# Substitutions in a minibinder against the PIAS4 PINIT domain

The target is the PINIT domain of mouse PIAS4, an E3 SUMO-protein ligase. The site consists mostly of loops, where aromatic residues and prolines lie among charged side chains.

Target sequence: LGRLPTKTLKPEVRLVKLPFFNMLDELLKPTELVPQSAEKLQESPCIFALTPRQVEMIRNSRELQPGVKAVQVVLRICYSDTSCPQEDQYPPNIAVKVNHSYCSVPGYYPSNKPGVEPKRPCRPINLTHLMYLSSATNRITVTWGNYGKSYSVALYLVRQL

Starting minibinder, 63 residues: MSEGSKFLKKQLTKRQRDFALRQLGAQHGFPVDDDDEIQKAYELIKKEGLVKHVIKSVREEVQ

Folding the sequences together gives this model.
């Protein structure tokens, strides 16, 4: 018996839908960040180009604030847990470089309650302002610390509400 | 208890509320951990006309 094609029933990492975003396109399905060396600090590249339609959707969307378009390319990061849909979660030491520039990533803010640990408001990371909005290839490099938990990354075209 | 806290408790289960509060905090850039912060976030989504949308989205995504 030959090998049969894999069906869609095998477990895959899925990200929750977020109330403040509409999903327009999946540019990169959730893909595990795999250590490339014995070092703690790792780098994982991703290369892609936008289609003319995707560029048009970004350009034609309204600005939410100066320099921020409502239609965006976002990086989502989550645990590689397939048991349930995952919320955004960043690995330790996260840094995101788009082409030649580092992208801002939300930090921690303190809890107002005694005994409650500070939480990081992990959300989709908007890459759009650092991307080539053309047929040119974009390079995204994710820096992350490998301390034993497995994370996945995905890219989406979204509309922020 | 504030208006926002009462509303969310009436509309959502505990799991749904916890998810909603994390998403509100992420979206608006402040922790949403106590009643004052919940009320502030509630007023922001009410001003934006998104209350019903947020409730529906949370109910659909979190069982």
């Amino acid at each position: 018996l030959g090998r049969l094609p894999t069906k869609t029933l095998k477990p895959e990492v899925r990200l929750v839908k977020l109330p403040f975003f509409n999903m327009l396109d999946e540019l990169l399905k959730p893909t595990e960040l795999v250590p490339q060396s014995a070092e703690k600090l790792q780098e994982s590249p991703c290369i892609f180009a936008l289609t003319p339609r995707q560029v048009e959707m970004i350009r034609n969307s309204r600005e939410l604030q100066p320099g921020v378009k409502a239609v965006q390319v976002v990086l989502r990061i989550c645990y590689s847990d397939t048991s349930c849909p995952q919320e955004d979660q960043y690995p330790p030491n996260i840094a995101v470089k788009v082409n030649h520039s580092y992208c801002s990533v939300p930090g921690y803010y303190p809890s107002n309650k005694p005994g409650v640990e500070p939480k990081r408001p992990c959300r989709p990371i908007n890459l759009t302002h650092l991307m080539y909005l053309s047929s040119a290839t974009n390079r995204i490099t994710v820096t992350w610390g490998n301390y034993g938990k497995s994370y996945s990354v995905a890219l989406y075209l979204v509309r922020q509400l | 208890m504030s208006e926002g806290s009462k509303f969310l408790k009436k509309q959502l289960t505990k799991r749904q509320r916890d998810f909603a509060l994390r998403q509100l905090g992420a979206q608006h850039g402040f922790p949403v951990d106590d009643d004052d912060e919940i009320q502030k976030a509630y007023e922001l989504i009410k001003k934006e006309g998104l209350v019903k949308h947020v409730i529906k989205s949370v109910r659909e995504e979190v069982q």

Nothing here is measured in a laboratory: the structures are computed, and each effect is judged by how a structure prediction model scores the interface.

At the start, binder residues L24, Q27, I45, L50 and V54 surround target F20, while binder F19, Q23 and S57 lie against target P19. Binder R22 and Q23 make polar contacts with target E87, and the loop after helix 2 meets target Y109. Each candidate is made from the best design so far.

## Candidate 1: K37, W45 and W57

With E to K at position 37, I to W at position 45 and S to W at position 57, the candidate ranks far lower than the start. Previously, I45 in helix 3 met target F20, S57 in helix 4 met target P19, and E37 had no stable partner. The model now finds no reliable placement, so crowding by the tryptophans is only a possibility.

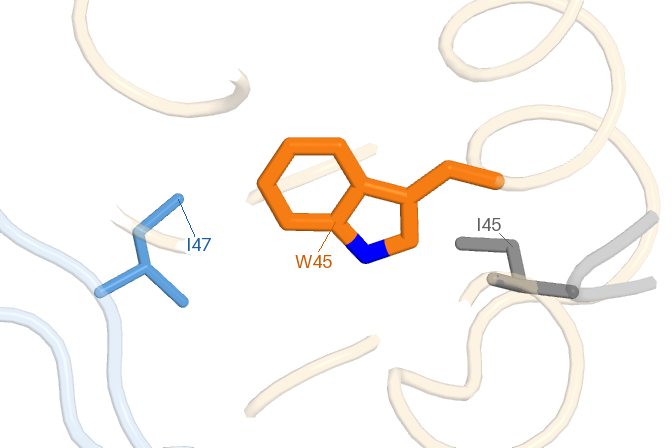
I to W at position 45 near target I47, with the old binder laid onto the new pose (old side chain gray, new orange, target blue). In every panel, a dashed line is a polar contact in that particular model; the text goes by what most predictions agree on, which may be fewer bonds.

## Candidate 2: D25, F26 and L57

Combining G to D at position 25, A to F at position 26 and S to L at position 57 has a strongly negative predicted effect. The backbones of G25 and A26, in helix 2, originally hydrogen-bond to target Y109 and R123 respectively. All three side chains grow, but the resulting pose is too uncertain to single one out.

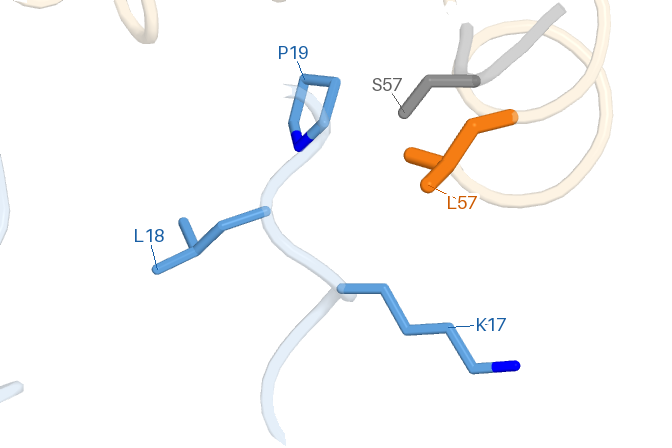
S to L at position 57, with target K17, L18 and P19.

## Candidate 3: A57

On its own, S to A at position 57 comes out far behind in the prediction. Only a hydroxyl is removed beside target P19, yet the binder loses its defined pose. The original contact does not explain so large an effect.

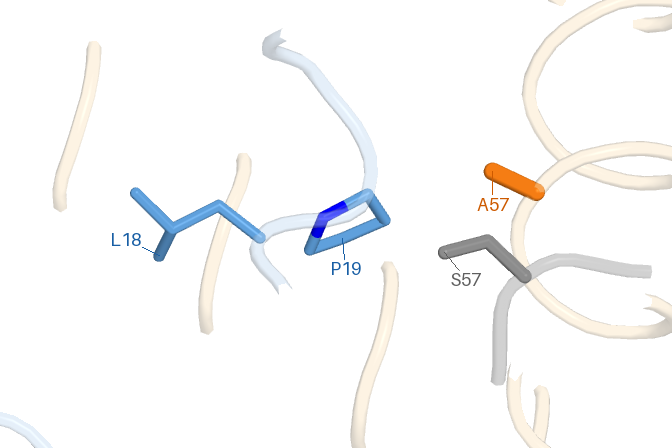
S to A at position 57, beside target L18 and P19.

## Candidate 4: W26, L45 and V57

A to W at position 26, I to L at position 45 and S to V at position 57 together are far inferior by the score. The old residues rest against target P121, F20 and P19 respectively. The new shapes may fit poorly, but there is no trustworthy pose to confirm this.

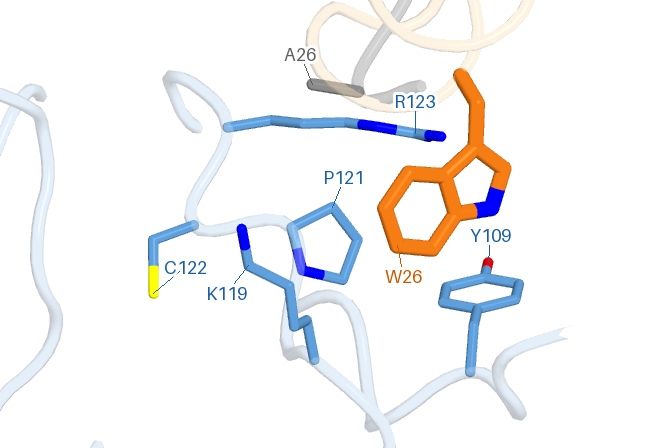
A to W at position 26, with target Y109, P121 and R123.

## Candidate 5: I24

L to I at position 24 leaves the ranking about level, and the starting design stays. Both isomers offer target F20 a hydrophobic surface from helix 2. Nearby changes may offset each other: target Y109, for example, gains contact with binder F30 but loses its hydrogen bond to binder G25.

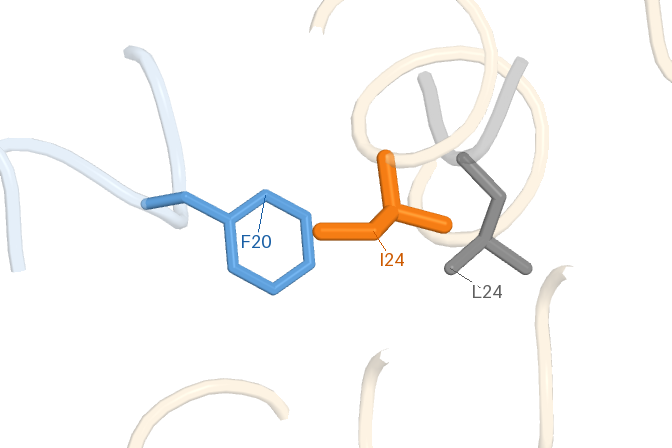
L to I at position 24, beside target F20.

## Candidate 6: E53, G57 and Y61

After H to E at position 53, S to G at position 57 and E to Y at position 61, the modelled interface deteriorates sharply. H53 and E61 had hydrogen-bonded to the target backbone at P19 and K17. Disturbing these bonds, or loosening helix 4 with glycine, could explain why no dependable pose emerges.

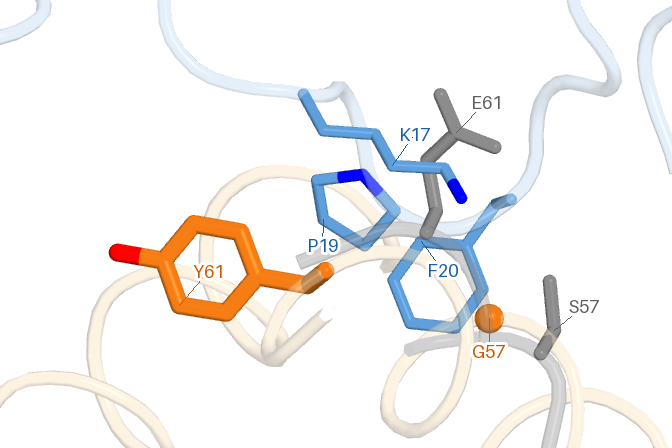
E to Y at position 61 and S to G at position 57 near target K17, P19 and F20, with the old binder laid onto the new pose.

## Candidate 7: D26

A to D at position 26 ranks lower than the start. Alanine touches target P121 and makes a backbone hydrogen bond to target R123, whereas aspartate merely lies against R123, without a salt bridge. A carboxylate probably suits the nonpolar proline ring less well than a methyl group does.

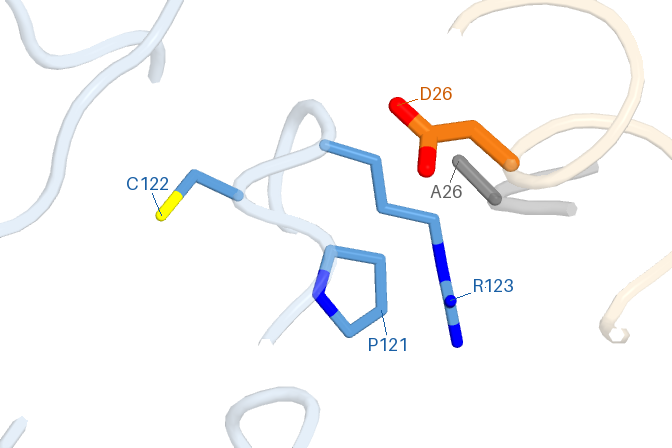
A to D at position 26, with target P121, C122 and R123.

## Candidate 8: M23, Y31 and T34

Q to M at position 23, P to Y at position 31 and D to T at position 34 put the candidate far behind, with its placement unresolved. Methionine cannot reproduce the hydrogen bond from Q23 to target E87. The loop substitutions may also matter, since P31 had met target Y109 and D34 had grazed target K113.

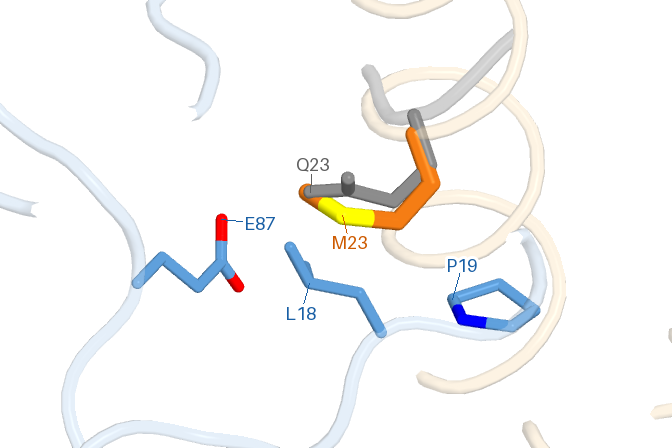
Q to M at position 23, with target L18, P19 and E87.

## Candidate 9: V31, T54 and A57

With P to V at position 31, V to T at position 54 and S to A at position 57, the candidate ranks higher and becomes the best design so far. Where proline reached only target Y109, V31 also reaches K119 and P121, plausibly covering that patch more fully. T54 and A57 keep their predecessors' contacts with target F20 and P19. No substitution can take sole credit, and A57, damaging alone, evidently depends on its context.

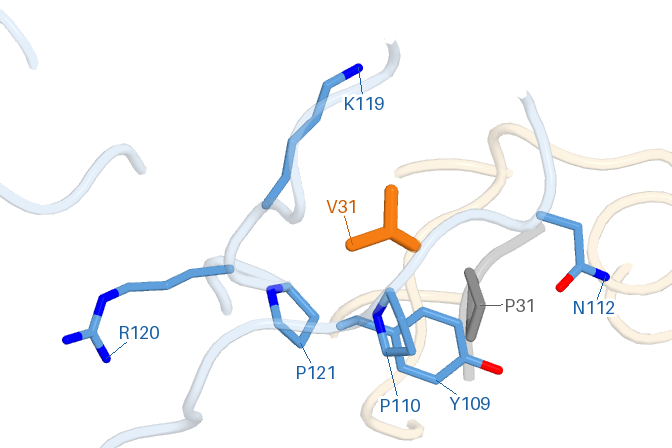
P to V at position 31, with target Y109, K119 and P121.

## Candidate 10: M24

L to M at position 24 has a slightly positive predicted effect and is carried forward. Methionine stays against target F20, and binder I45 regains contact with that ring, perhaps because the flexible, unbranched chain lets the cluster settle. Meanwhile, binder D33 and D34 lose polar contacts with target K119, S111 and N112.

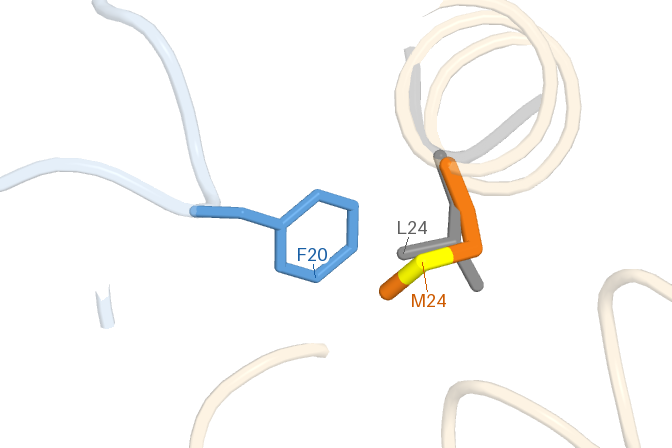
L to M at position 24, beside target F20.

## Candidate 11: H27, P31 and D37

Q to H at position 27, V to P at position 31 and E to D at position 37 are jointly inferior by the score. H27 engages target F20, F21 and Q160, which glutamine only brushed. However, P31 gives up target P121, and the shorter D37 loses the hydrogen bond that E37 now makes to target Y109. These losses may outweigh the gain.

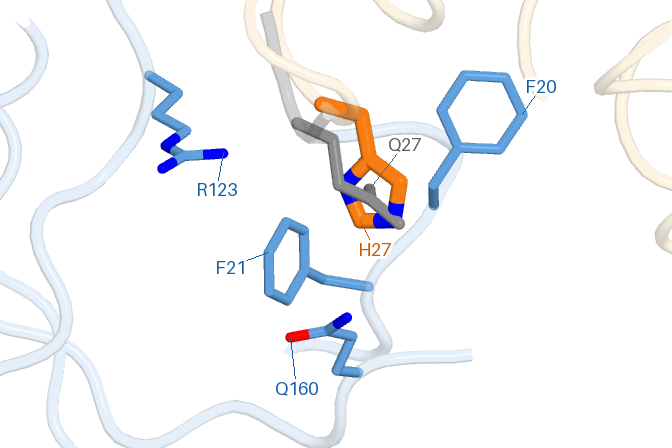
Q to H at position 27, with target F20, F21, R123 and Q160.

## Candidate 12: F24, W27 and Y61

M to F at position 24, Q to W at position 27 and E to Y at position 61 have a roughly neutral predicted effect and are not kept. F24 still meets target F20, and W27 spreads across target F20, F21, Q160 and L161. Binder I45 and L50 leave F20, however, and Y61 lacks the hydrogen bond to the target K17 backbone. The aromatics appear to exchange one set of contacts for another.

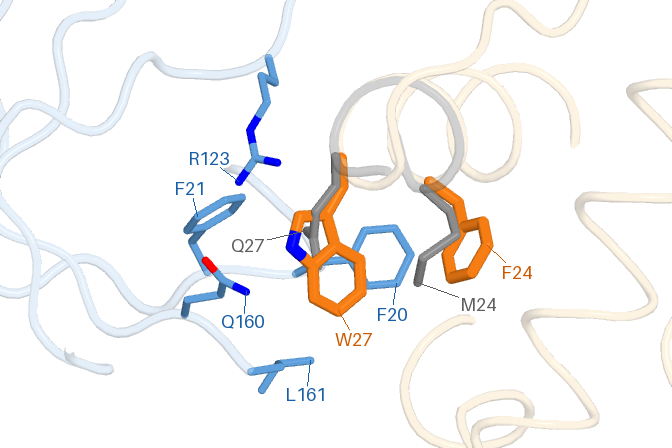
Q to W at position 27 and M to F at position 24, with target F20, F21, Q160 and L161.

## Candidate 13: D20, L33 and Y61

Following A to D at position 20, D to L at position 33 and E to Y at position 61, the modelled interface deteriorates greatly, leaving no credible pose. Binder A20, in helix 2, sits at the edge of target F20, where a charge could be costly. L33 and Y61 may contribute too, replacing acidic residues near target K113 and K17.

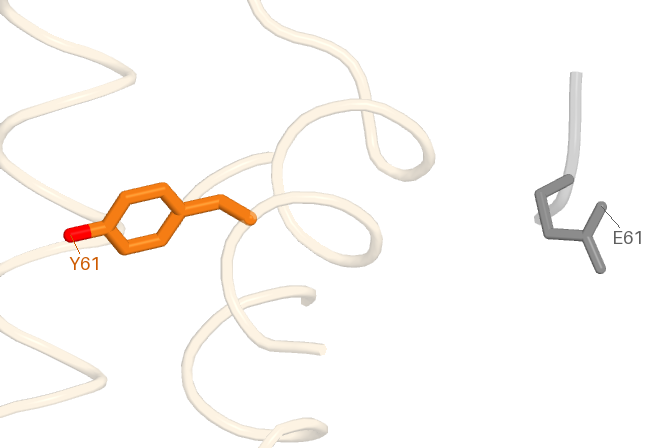
E to Y at position 61, with the old binder laid onto the new pose and no target residue close enough to draw.

## Candidate 14: L33, W57 and D61

D to L at position 33, A to W at position 57 and E to D at position 61 roughly tie with the best design so far, which stays. L33 turns a marginal loop contact into packing with target Y109 and S111, and W57 extends from target P19 to K17 and L18. D61 trades glutamate's packing and hydrogen bond for a salt bridge to target K17. In this setting, position 57 tolerates bulk.

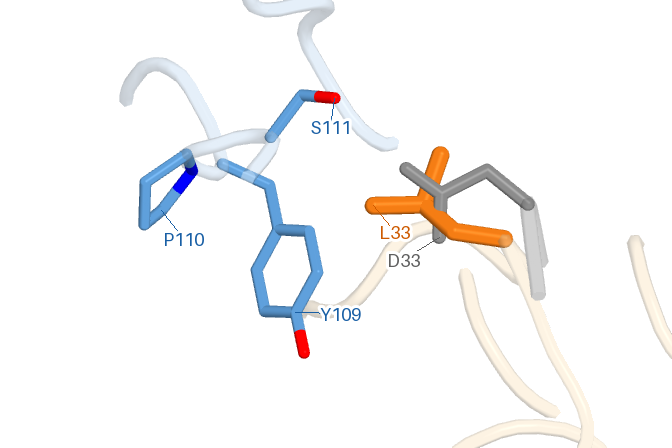
D to L at position 33, with target Y109, P110 and S111.

## Candidate 15: L24, P31 and S57

M to L at position 24, V to P at position 31 and A to S at position 57 come out far behind in the prediction. L24 and S57 still meet target F20 and P19, but P31 loses target K119 and P121, and binder L50 leaves F20. Only T54 now differs from the start, so it is not sufficient for the earlier gains.

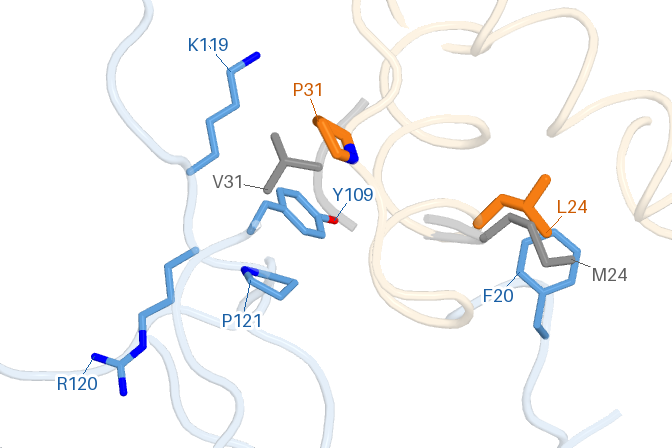
V to P at position 31 and M to L at position 24, with target F20, Y109, K119 and P121.

## Candidate 16: D43

E to D at position 43 leaves the score essentially unchanged and is not adopted. This helix 3 position keeps its charge and has no persistent target contact in either form.

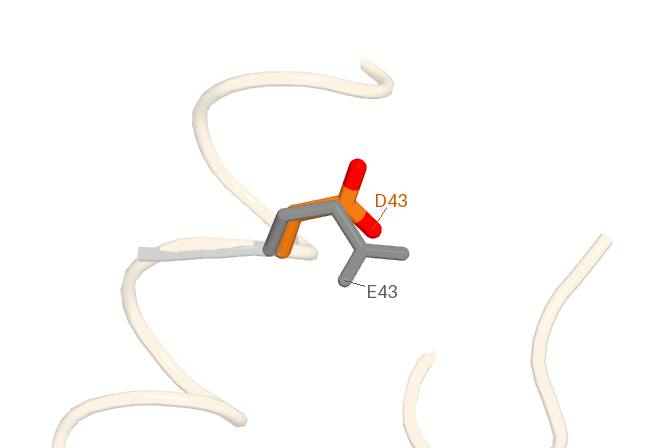
E to D at position 43, with no target residue close enough to draw.

## Candidate 17: V24, W33 and H34

For M to V at position 24, D to W at position 33 and D to H at position 34, the predicted effect is negative. W33 lies broadly along the target loop between Y109 and K119, and H34 adds a hydrogen bond to target S111. The shorter V24 still touches target F20, but binder I45 no longer does. Extra loop contact may not compensate for a looser cluster around that ring.

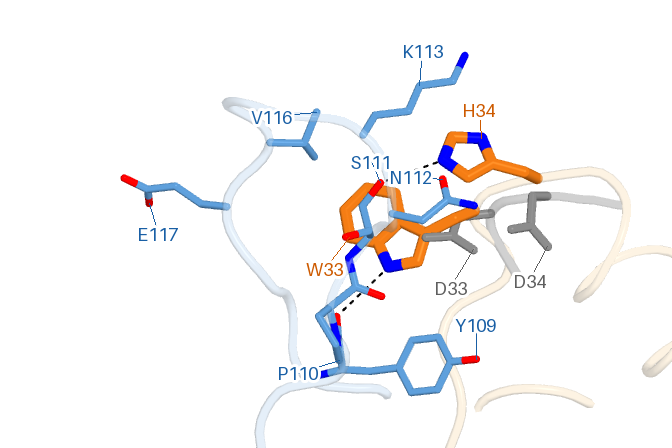
D to W at position 33 and D to H at position 34, with target Y109, P110, S111 and K113.

## Candidate 18: A4, N11 and E46

With G to A at position 4, Q to N at position 11 and K to E at position 46, the candidate comes out ahead in the prediction and is kept. None of these positions holds a stable target contact before or after, so contacts do not explain the result. Alanine might stabilize helix 1, and E46 in helix 3 might complement the site's basic residues from a distance.

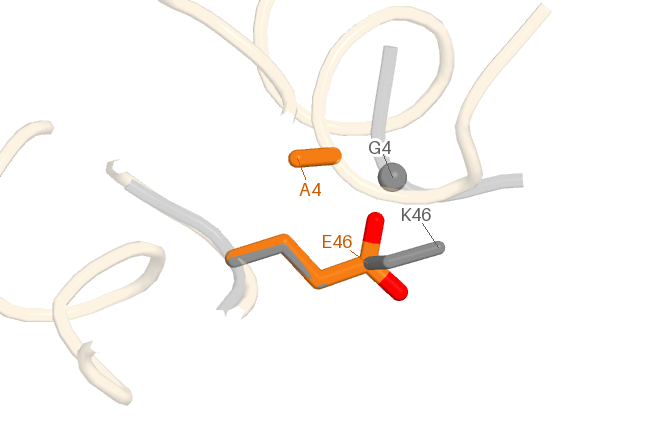
G to A at position 4 and K to E at position 46, with no target residue close enough to draw.

## The final design

Candidate 18 is the best overall, ranking far higher than the start, with a confidently predicted interface. It carries the new residues A4, N11, M24, V31, E46, T54 and A57.

Final sequence: MSEASKFLKKNLTKRQRDFALRQMGAQHGFVVDDDDEIQKAYELIEKEGLVKHTIKAVREEVQ

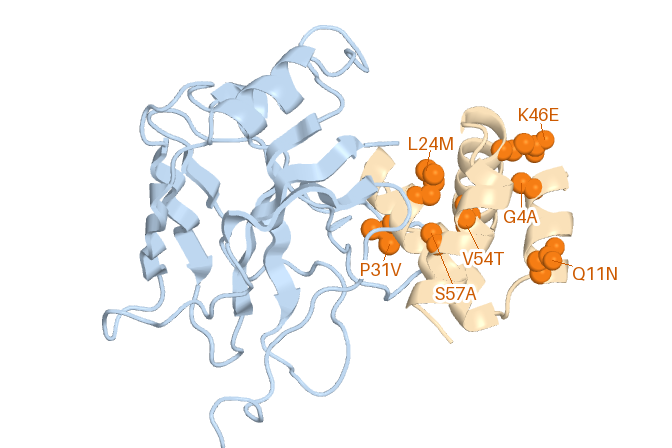
The final complex, with the target pale blue, the binder pale orange and side chains that differ from the start as orange spheres.

## What the predictions favor

The predictions favor a largely nonpolar enclosure for target F20, built from binder M24, I45, L50 and T54, with binder F19, Q23 and A57 against target P19. At position 24, flexible methionine has a slight edge over leucine. A second patch, around target Y109, K119 and P121, appears to suit compact nonpolar residues, binder A26 and V31, alongside the aromatic F30.

Polar contacts border these patches. Binder R22 and Q23 pair with target E87, binder H53 bonds to the target P19 backbone, and binder E37 and D33 bond to target Y109 and S111. The acidic E60 and E61 of helix 4 form salt bridges with target K17 and R14.

The predictions disfavor aspartate at binder position 26. Less certainly, because other substitutions accompany them, they also disfavor a charge at position 20, the loss of Q23 or E37, and a return to P31. Larger side chains at positions 27 and 33 add contacts without a net gain in the combinations tried. Position 57 follows no simple size rule: every replacement made in the starting design ranks far lower, yet alanine and tryptophan are both accommodated in designs carrying V31 and T54.